User: The target is an Ig-like domain-containing protein from Streptomyces.

Target sequence: MTAGAAQALQVIMRSSRFEASDDRSTVARAAQDLSEGAGVSGTGDGDVCRIYTPVGTAEAELRITWRRSGSVPESDPDPKFTVLPMGERALTATDGAFLRFVCRSAKLTGAGPAHVDIGVERGGMPTTPEGDPGELKDAYATVAHSFSLAMAKELDCEDDAGLPEKPELRPRQ

Starting minibinder: MNIELKKLTPREILEAIVALAKLPISEETTVSFEFEDSNGNPRIGYLYLDKDGRIYFYSYPKPRR

Computed backbone of the complex, before any changes:
């Protein structure tokens, strides 16, 4: 009587698992790791994406990272950084950028909101950055904002964690 | 999957990387485009998203006519 029904369920479950495992993006994978990997403390870190060049070294040329932390008083940033008015704190330099935002989401375990830092950093490159310093700072900040917004959407953060739709690249007065 | 784009600025190359990071990894997408290196020399660039989620950027000089 129930043998046919059990077989049908196995086919459905196999198809569902197959489709779920095949369709994640790197951003979606990072968001899931952030939500699952924090443990009891609600902290953790990992990669969102790594960019390589075959001509360079074995190290990733550029790393996009996430870090989840508790609410901790911040020290003054390294003088190389320009502070930008987006999220909880946004920093940009000629060799990287960091954007911290606060996420309130049913997908996140732990007490209180999550504080998430998205970092964009050069890796494996020994040379001084080339190009106009202002353009470099804008580029790193733009990437950090783009990945932060994508992460906030994957995490279902309330109101996109307060992140603007477009990056704010001008420092406050 | 193979996508051919127009000539890209350095900022547009970075935005293409973000777009690749939002695509399903199983697609193994390659994007090609023209760009200029820091000396103004024309190049053909490639961005490749592999099945493990790594992105590779490589380029060659653009062939002369």
């Amino acid at each position: 009587m129930t043998a046919g029904a059990a077989q049908a369920l196995q086919v459905i479950m196999r198809s569902s698992r197959f489709e779920a495992s095949d369709d994640r993006s790197t951003v979606a994978r990072a968001a899931q790791d952030l939500s699952e990997g924090a443990g009891v403390s609600g902290t953790g870190d990992g990669d969102v994406c790594r960019i390589y060049t075959p001509v360079g070294t074995a190290e990733a040329e550029l790393r996009i990272t996430w870090r989840r932390s508790g609410s901790v008083p911040e020290s003054d940033p390294d003088p190389k950084f320009t502070v930008l008015p987006m999220g909880e704190r946004a920093l940009t330099a000629t060799d990287g950028a960091f954007l911290r935002f606060v996420c309130r989401s049913a997908k996140l375990t732990g007490a209180g909101p999550a504080h998430v830092d998205i970092g964009v950093e050069r890796g494996g490159m020994p040379t001084t950055p080339e190009g106009d310093p202002g353009e470099l700072k804008d580029a790193y900040a733009t990437v950090a904002h783009s990945f932060s917004l994508a992460m906030a959407k994957e995490l279902d953060c309330e109101d996109d964690a307060g992140l603007p739709e477009k990056p704010e690249l001008r420092p406050r007065q | 999957m193979n996508i051919e784009l127009k000539k890209l600025t350095p900022r547009e190359i970075l935005e293409a990387i973000v777009a690749l990071a939002k695509l399903p990894i199983s697609e193994e997408t390659t994007v090609s485009f023209e760009f200029e290196d820091s000396n103004g020399n024309p190049r053909i660039g490639y961005l490749y998203l592999d099945k493990d989620g790594r992105i590779y950027f490589y380029s060659y000089p653009k062939p002369r006519r």

Reply: All structures and effects on binding here are computed predictions, not measurements.

User: Round 1 makes binder substitutions R11E and K22M in the helix and S26G in a loop. The old residues only graze the target: R11 at T142, K22 at S25 and A150, and S26 at D23. Would this be an upgrade?

Reply: Yes, a predicted upgrade, and it becomes the current lead. The pose shifts, E11 forms a salt bridge with target K166, M22 rests against target V27, and G26 has no stable contact. Charge pairing and added hydrophobic contact may both help, but their effects cannot be separated.

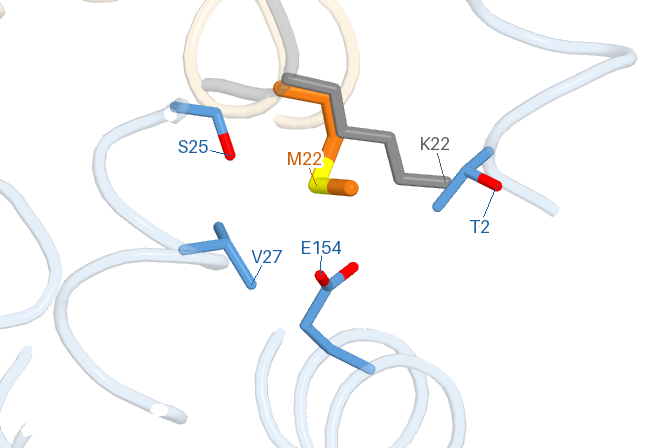
K22M, with the old binder overlaid on the new pose, shows the old side chain in gray, the new in orange, and target T2, S25, V27 and E154 in blue. Only one of the repeated predictions is pictured each time, with dashes for its possible hydrogen bonds; the text goes by what most predictions agree on, which may be fewer bonds.

User: Round 2 tries G53Y in binder strand 4, where glycine skims target T26. Is it a stronger binder than the current lead?

Reply: No, it is predicted to be far weaker. No reliable bound arrangement emerges, perhaps because the site needs glycine's small size or backbone freedom.

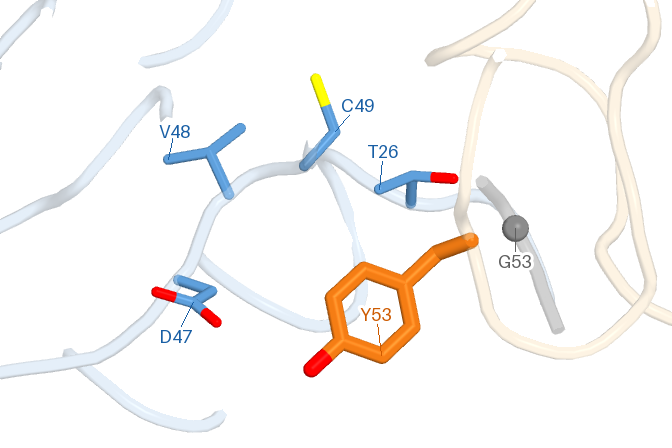
G53Y is shown with target T26, D47, V48 and C49.

User: Round 3 pairs T30S with I55W. T30, in strand 2, brushes target S16. I55, in strand 4, lies against target I51 and hydrogen-bonds backbone to backbone with target R50 and Y52. Does the variant bind less or more avidly?

Reply: Much less avidly, by prediction, with no dependable placement. Tryptophan may be too bulky for the strand pairing, though T30S could contribute.

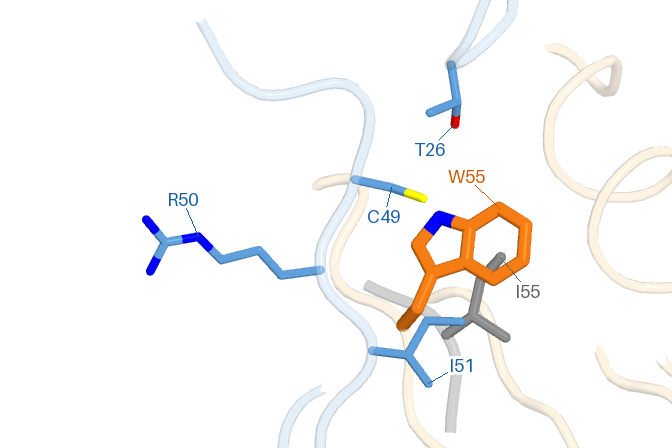
I55W is shown with target T26, C49, R50 and I51.

User: In round 4, what's the verdict on E15K, at a helix position just touching target A5?

Reply: Unfavorable: weaker predicted binding. K15 settles against target A5, and binder M22 gains a backbone hydrogen bond to target S25. These added contacts do not explain the decline.

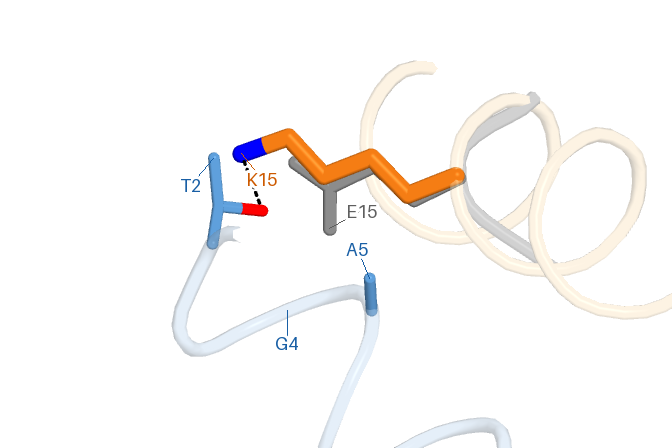
E15K is shown with target T2, G4 and A5.

User: Suppose round 5 swaps in I55Y alone, replacing the isoleucine that meets target I51 and pairs with target R50 and Y52. Is that an upgrade?

Reply: No, a large predicted downgrade, with no convincing pose. Here position 55 is isolated, suggesting that a large aromatic ring fits poorly where the strands meet.

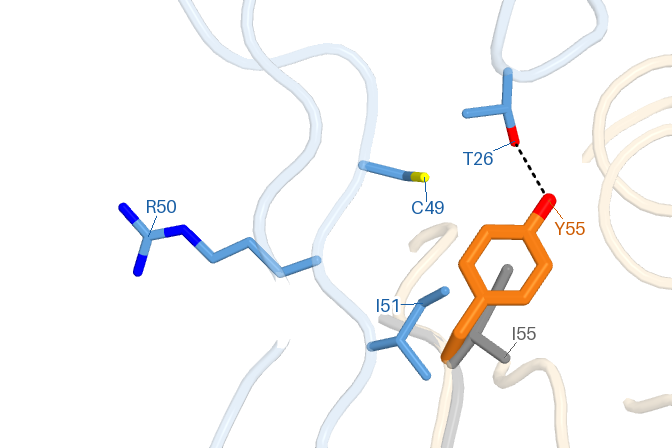
I55Y is shown with target T26, C49, R50 and I51.

User: Round 6 combines A19I in the helix with E28S and T29Y in strand 2. A19 contacts target L9, E28 grazes target S16, and T29 leans on target M13. Is this variant stronger?

Reply: No, it is modelled as weaker. I19 still meets target L9, S28 has no lasting contact, and Y29 lies on target S16 instead of M13. Losing that hydrophobic partner may hurt, but the other substitutions could too.

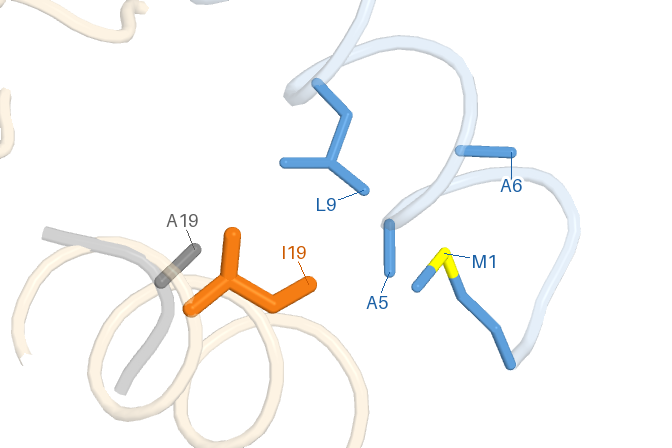
A19I is shown with target M1, A5, A6 and L9.

User: Round 7 brings L23F to a binder loop, where leucine lightly touches target R24, S25 and T26. Does it bind less or more avidly?

Reply: Less avidly, in the prediction. F23 reaches target F18, but the pose moves and binder A21 loses a backbone hydrogen bond to target T26. Accommodating the ring may disturb its neighbors.

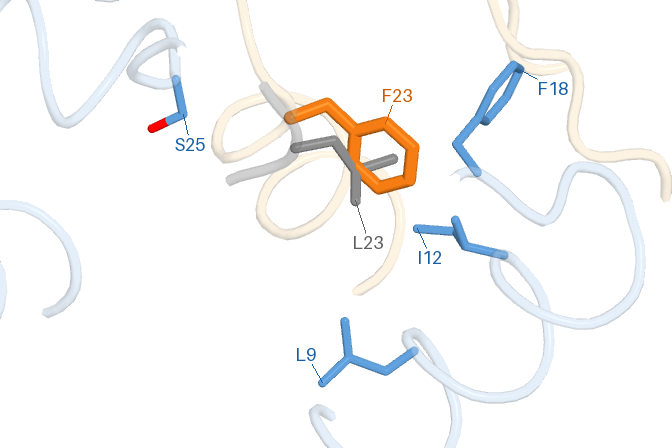
L23F is shown with target L9, I12, F18 and S25.

User: Round 8 puts L14Y and M22I in the helix. L14 sits against target T142, V143 and S146, and M22 against target V27. What's the verdict?

Reply: Unfavorable: far weaker computed binding, with no trustworthy placement. Tyrosine may crowd the target helix, or branched isoleucine may lack methionine's flexible reach.

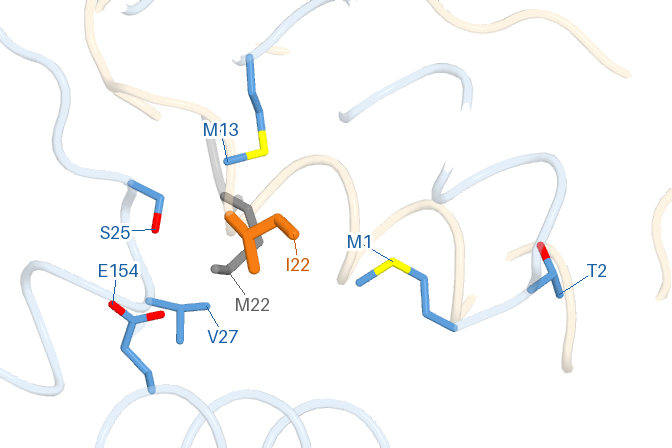
M22I is shown with target M13, S25, V27 and E154.

User: Round 9 tries A21V and I25R. Helix residue A21 contacts target F147 and hydrogen-bonds through its backbone to target T26. Loop residue I25 pairs with the backbone of target R24 and lies along target S25, T26 and R29. Would this be an upgrade?

Reply: No, a predicted downgrade. V21 adds contacts with target V27 and C49, but binder V18 loses target F147. R25 keeps the backbone bond while bringing positive charge near target R29. Crowding and repulsion are both plausible causes.

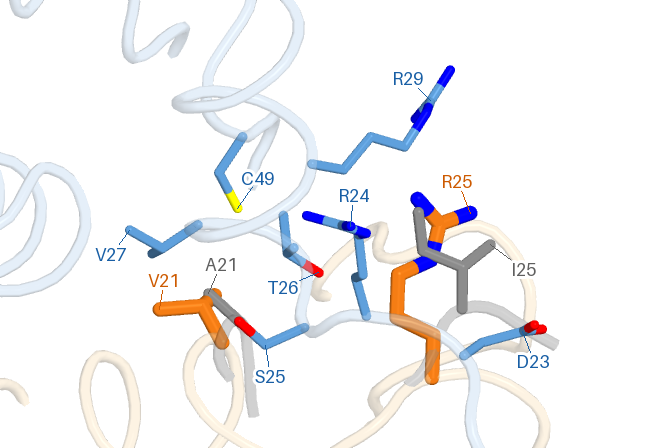
I25R and A21V are shown with target R24, T26, V27, R29 and C49.

User: Round 10 combines V18M, E28Q and I55E. V18 in the helix contacts target F147, E28 skims target S16, and I55 joins the target strand at R50, I51 and Y52. Is the variant stronger?

Reply: No, it is expected to be far weaker, and its pose is unresolved. A charge beside hydrophobic target I51 could be costly, although I55E is not isolated.

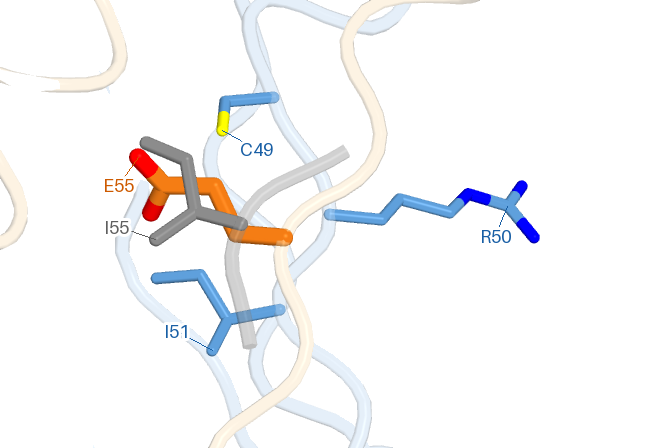
I55E is shown with target C49, R50 and I51.

User: Round 11 makes E11T, R43Y and L49K. E11 forms the salt bridge to target K166, while R43 and L49, in binder strand 3, have no consistent target contact. Does it bind less or more avidly?

Reply: Far less avidly, by prediction, with no reliable pose. Threonine cannot keep the salt bridge, but the strand substitutions might also disturb the binder's fold.

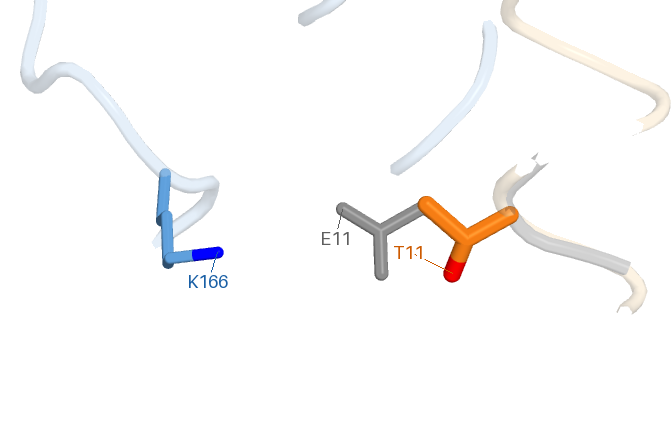
E11T is shown with target K166, the variant overlaid on the earlier design's pose.

User: Round 12 pairs A19G with T30K. A19 rests on target L9, and T30 brushes target S16. What's the verdict?

Reply: Unfavorable: weaker modelled binding. G19 hardly reaches target L9, and K30 finds no steady partner. Glycine may cost packing and helix stability, though the share due to T30K is unknown.

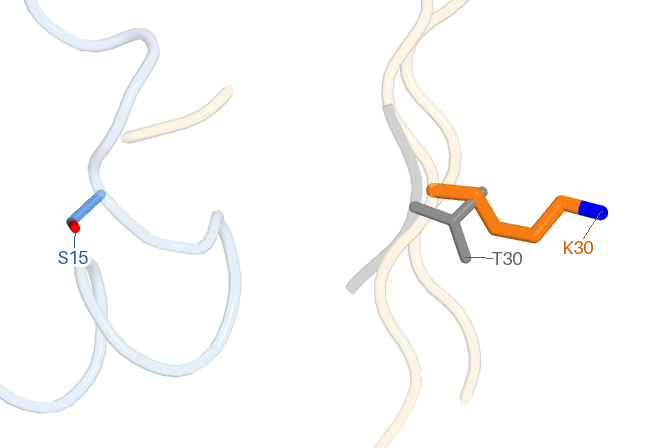
T30K is shown with target S15.

User: Suppose round 13 swaps in P24N, replacing a loop proline that lies against target D23. Is that an upgrade?

Reply: No, a computed downgrade. N24 only grazes target S21, D23, R24 and S25. Binder F57 gains a backbone hydrogen bond to target T53, while binder V31 loses target I12. Proline's rigidity may help shape this loop.

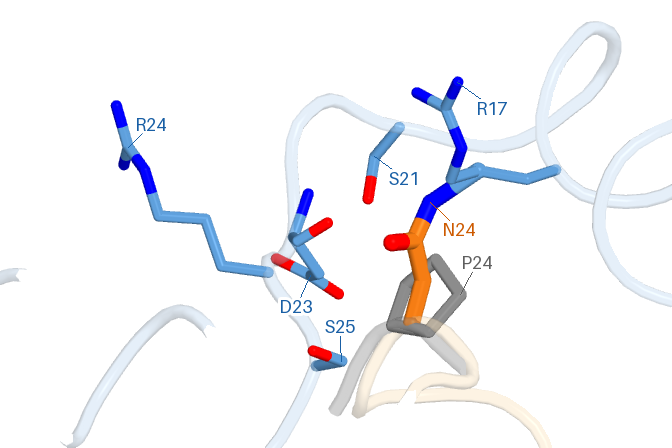
P24N is shown with target R17, S21, D23, R24 and S25.

User: Round 14 tries E27Q and T29V. Loop residue E27 skims target F18 and E19, and T29 contacts target M13. Is this a stronger binder?

Reply: Yes, it is predicted to be stronger and becomes the current lead. Q27 lies against target F18, and V29 keeps target M13. Binder I3 gains target L9, I12 and M13, while binder V31 loses I12. Removing negative charge near target E19 may help, as may a more hydrophobic neighbor for M13.

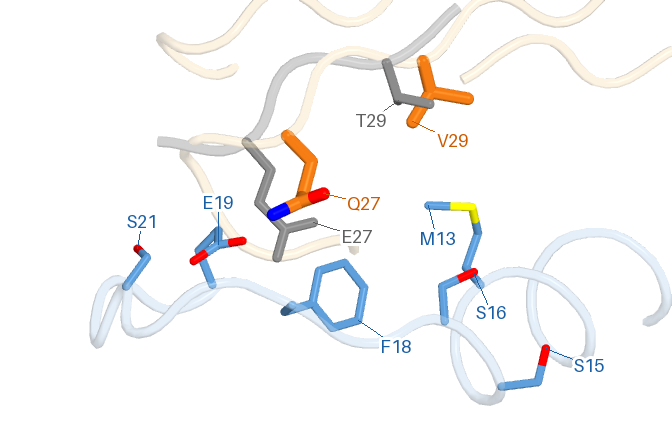
E27Q and T29V are shown with target M13, S16, F18 and E19.

User: Round 15 makes M22A, at the helix residue resting on target V27. Does it bind less or more avidly?

Reply: Much less avidly, in the prediction. A22 makes a backbone hydrogen bond to target S25 but no longer reaches V27, and binder A21 loses a hydrogen bond to target T26. Methionine's long nonpolar side chain probably anchors this end of the helix.

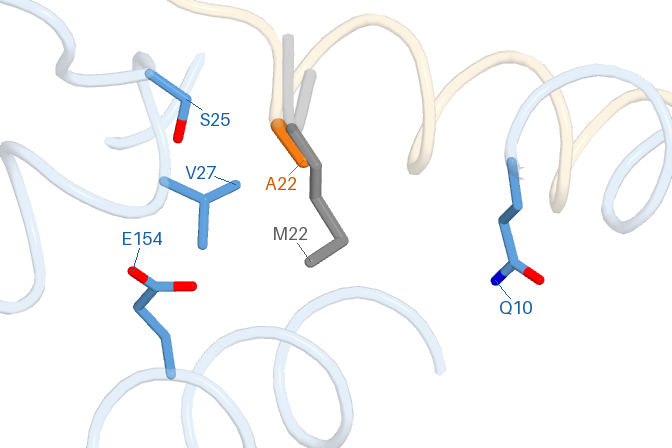
M22A is shown with target Q10, S25, V27 and E154.

User: Round 16 combines I25V and Q27E. I25 bonds to the backbone of target R24 and contacts target S25, T26 and R29, while Q27 meets target F18. What's the verdict?

Reply: Indifferent: no real predicted change, so the current lead stays. Both new residues keep those contacts. This hints that Q27 is not essential, unless I25V offsets its loss.

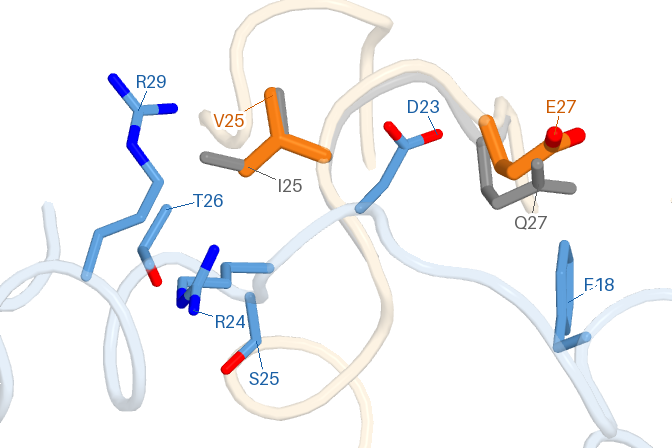
I25V and Q27E are shown with target F18, R24, S25, T26 and R29.

User: Suppose round 17 swaps in L49R, at a strand 3 position without stable target contact. Would that be an upgrade?

Reply: Yes, a predicted upgrade, and it becomes the current lead. R49 has no stable contact either. Binder A21 gains target C49, and binder I25 trades target S25 and T26 for D23. The effect may be indirect, as the contacts offer no clear explanation.

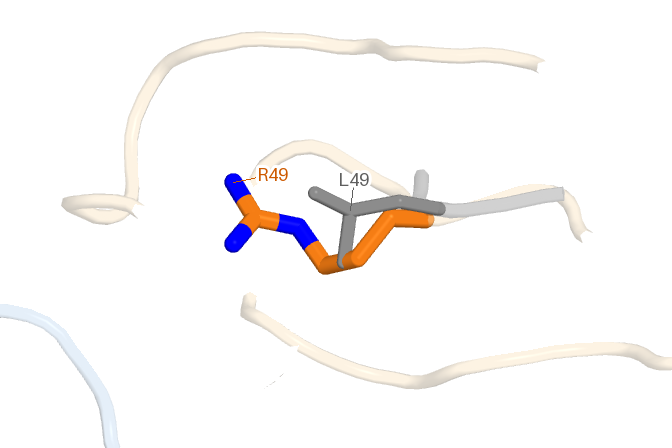
L49R is shown with no target residue close enough to draw.

User: Round 18 tries M1R in strand 1, where methionine lies on target S16 and F18. Is it stronger than the current lead?

Reply: No, it is modelled as equivalent and is not kept. R1 only brushes target S16. Elsewhere, binder I3 loses target M13, binder A19 loses target A6, and binder I25 trades target D23 for T26. Methionine's contacts here seem dispensable.

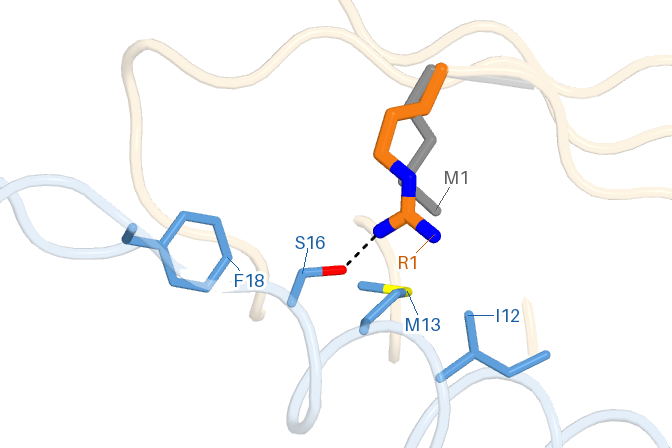
M1R is shown with target I12, M13, S16 and F18.

User: Round 19 pairs L5I with F57S. Loop residue L5 contacts target L9, and F57 in strand 4 pairs with the backbone of target Y52. Does it bind less or more avidly?

Reply: Far less avidly, by prediction, with no credible pose. Serine can make the same backbone bond, so the ring may matter for supporting the strand, though L5I could also be responsible.

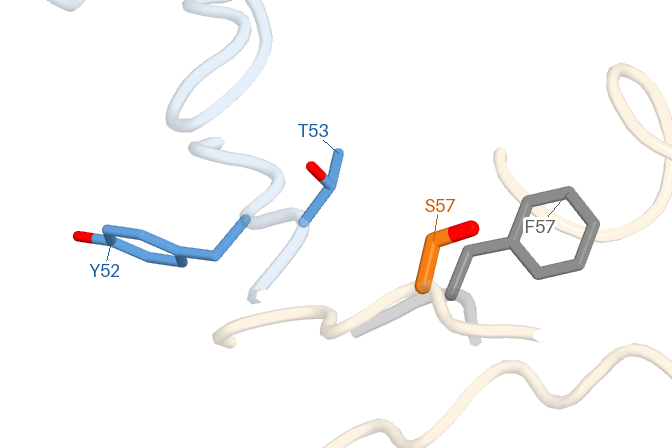
F57S is shown with target Y52 and T53.

User: Which design is best overall?

Reply: The lead from round 17, carrying R11E, K22M, S26G, E27Q, T29V and L49R. Its predicted binding is far better than the starting design's, and its interface is modelled with confidence.

Final sequence: MNIELKKLTPEEILEAIVALAMLPIGQEVTVSFEFEDSNGNPRIGYLYRDKDGRIYFYSYPKPRR

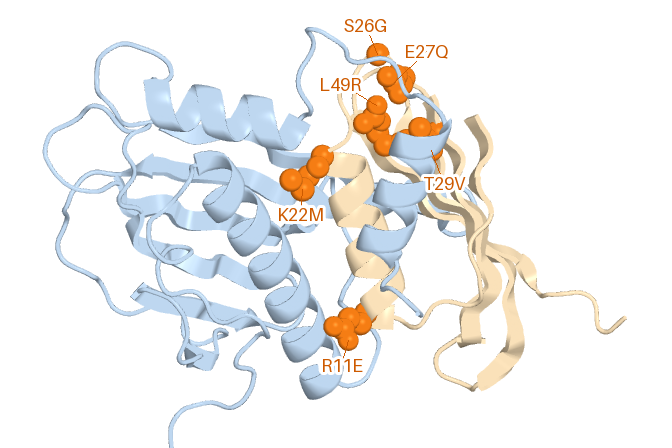
The final complex shows the target in pale blue and the binder in pale orange, with side chains that differ from the start as orange spheres.

User: What does this target want from a binder?

Reply: The predictions favor a binder strand paired with target R50 and Y52 through I55 and F57, with an aliphatic side chain at 55 and glycine at 53. On the binder helix, they favor nonpolar L14, I17, V18 and small A21 across target T142, V143, S146 and F147, a long methionine at 22 against target V27, and probably an acid at 11 facing target K166.

They also favor proline at binder position 24 and a backbone bond from 25 to target R24, where isoleucine or valine appears to serve. Nonpolar binder I3, L5, V29 and V31 cover target L9, I12, M13 and F18, and arginine at binder position 49 helps without steady target contact.

In the binder, the predictions disfavor tyrosine at 53 or 55, alanine at 22, phenylalanine at 23, asparagine at 24 and lysine at 15. Less certainly, since these come with other substitutions, they argue against an acid beside target I51 or a positive charge beside target R29.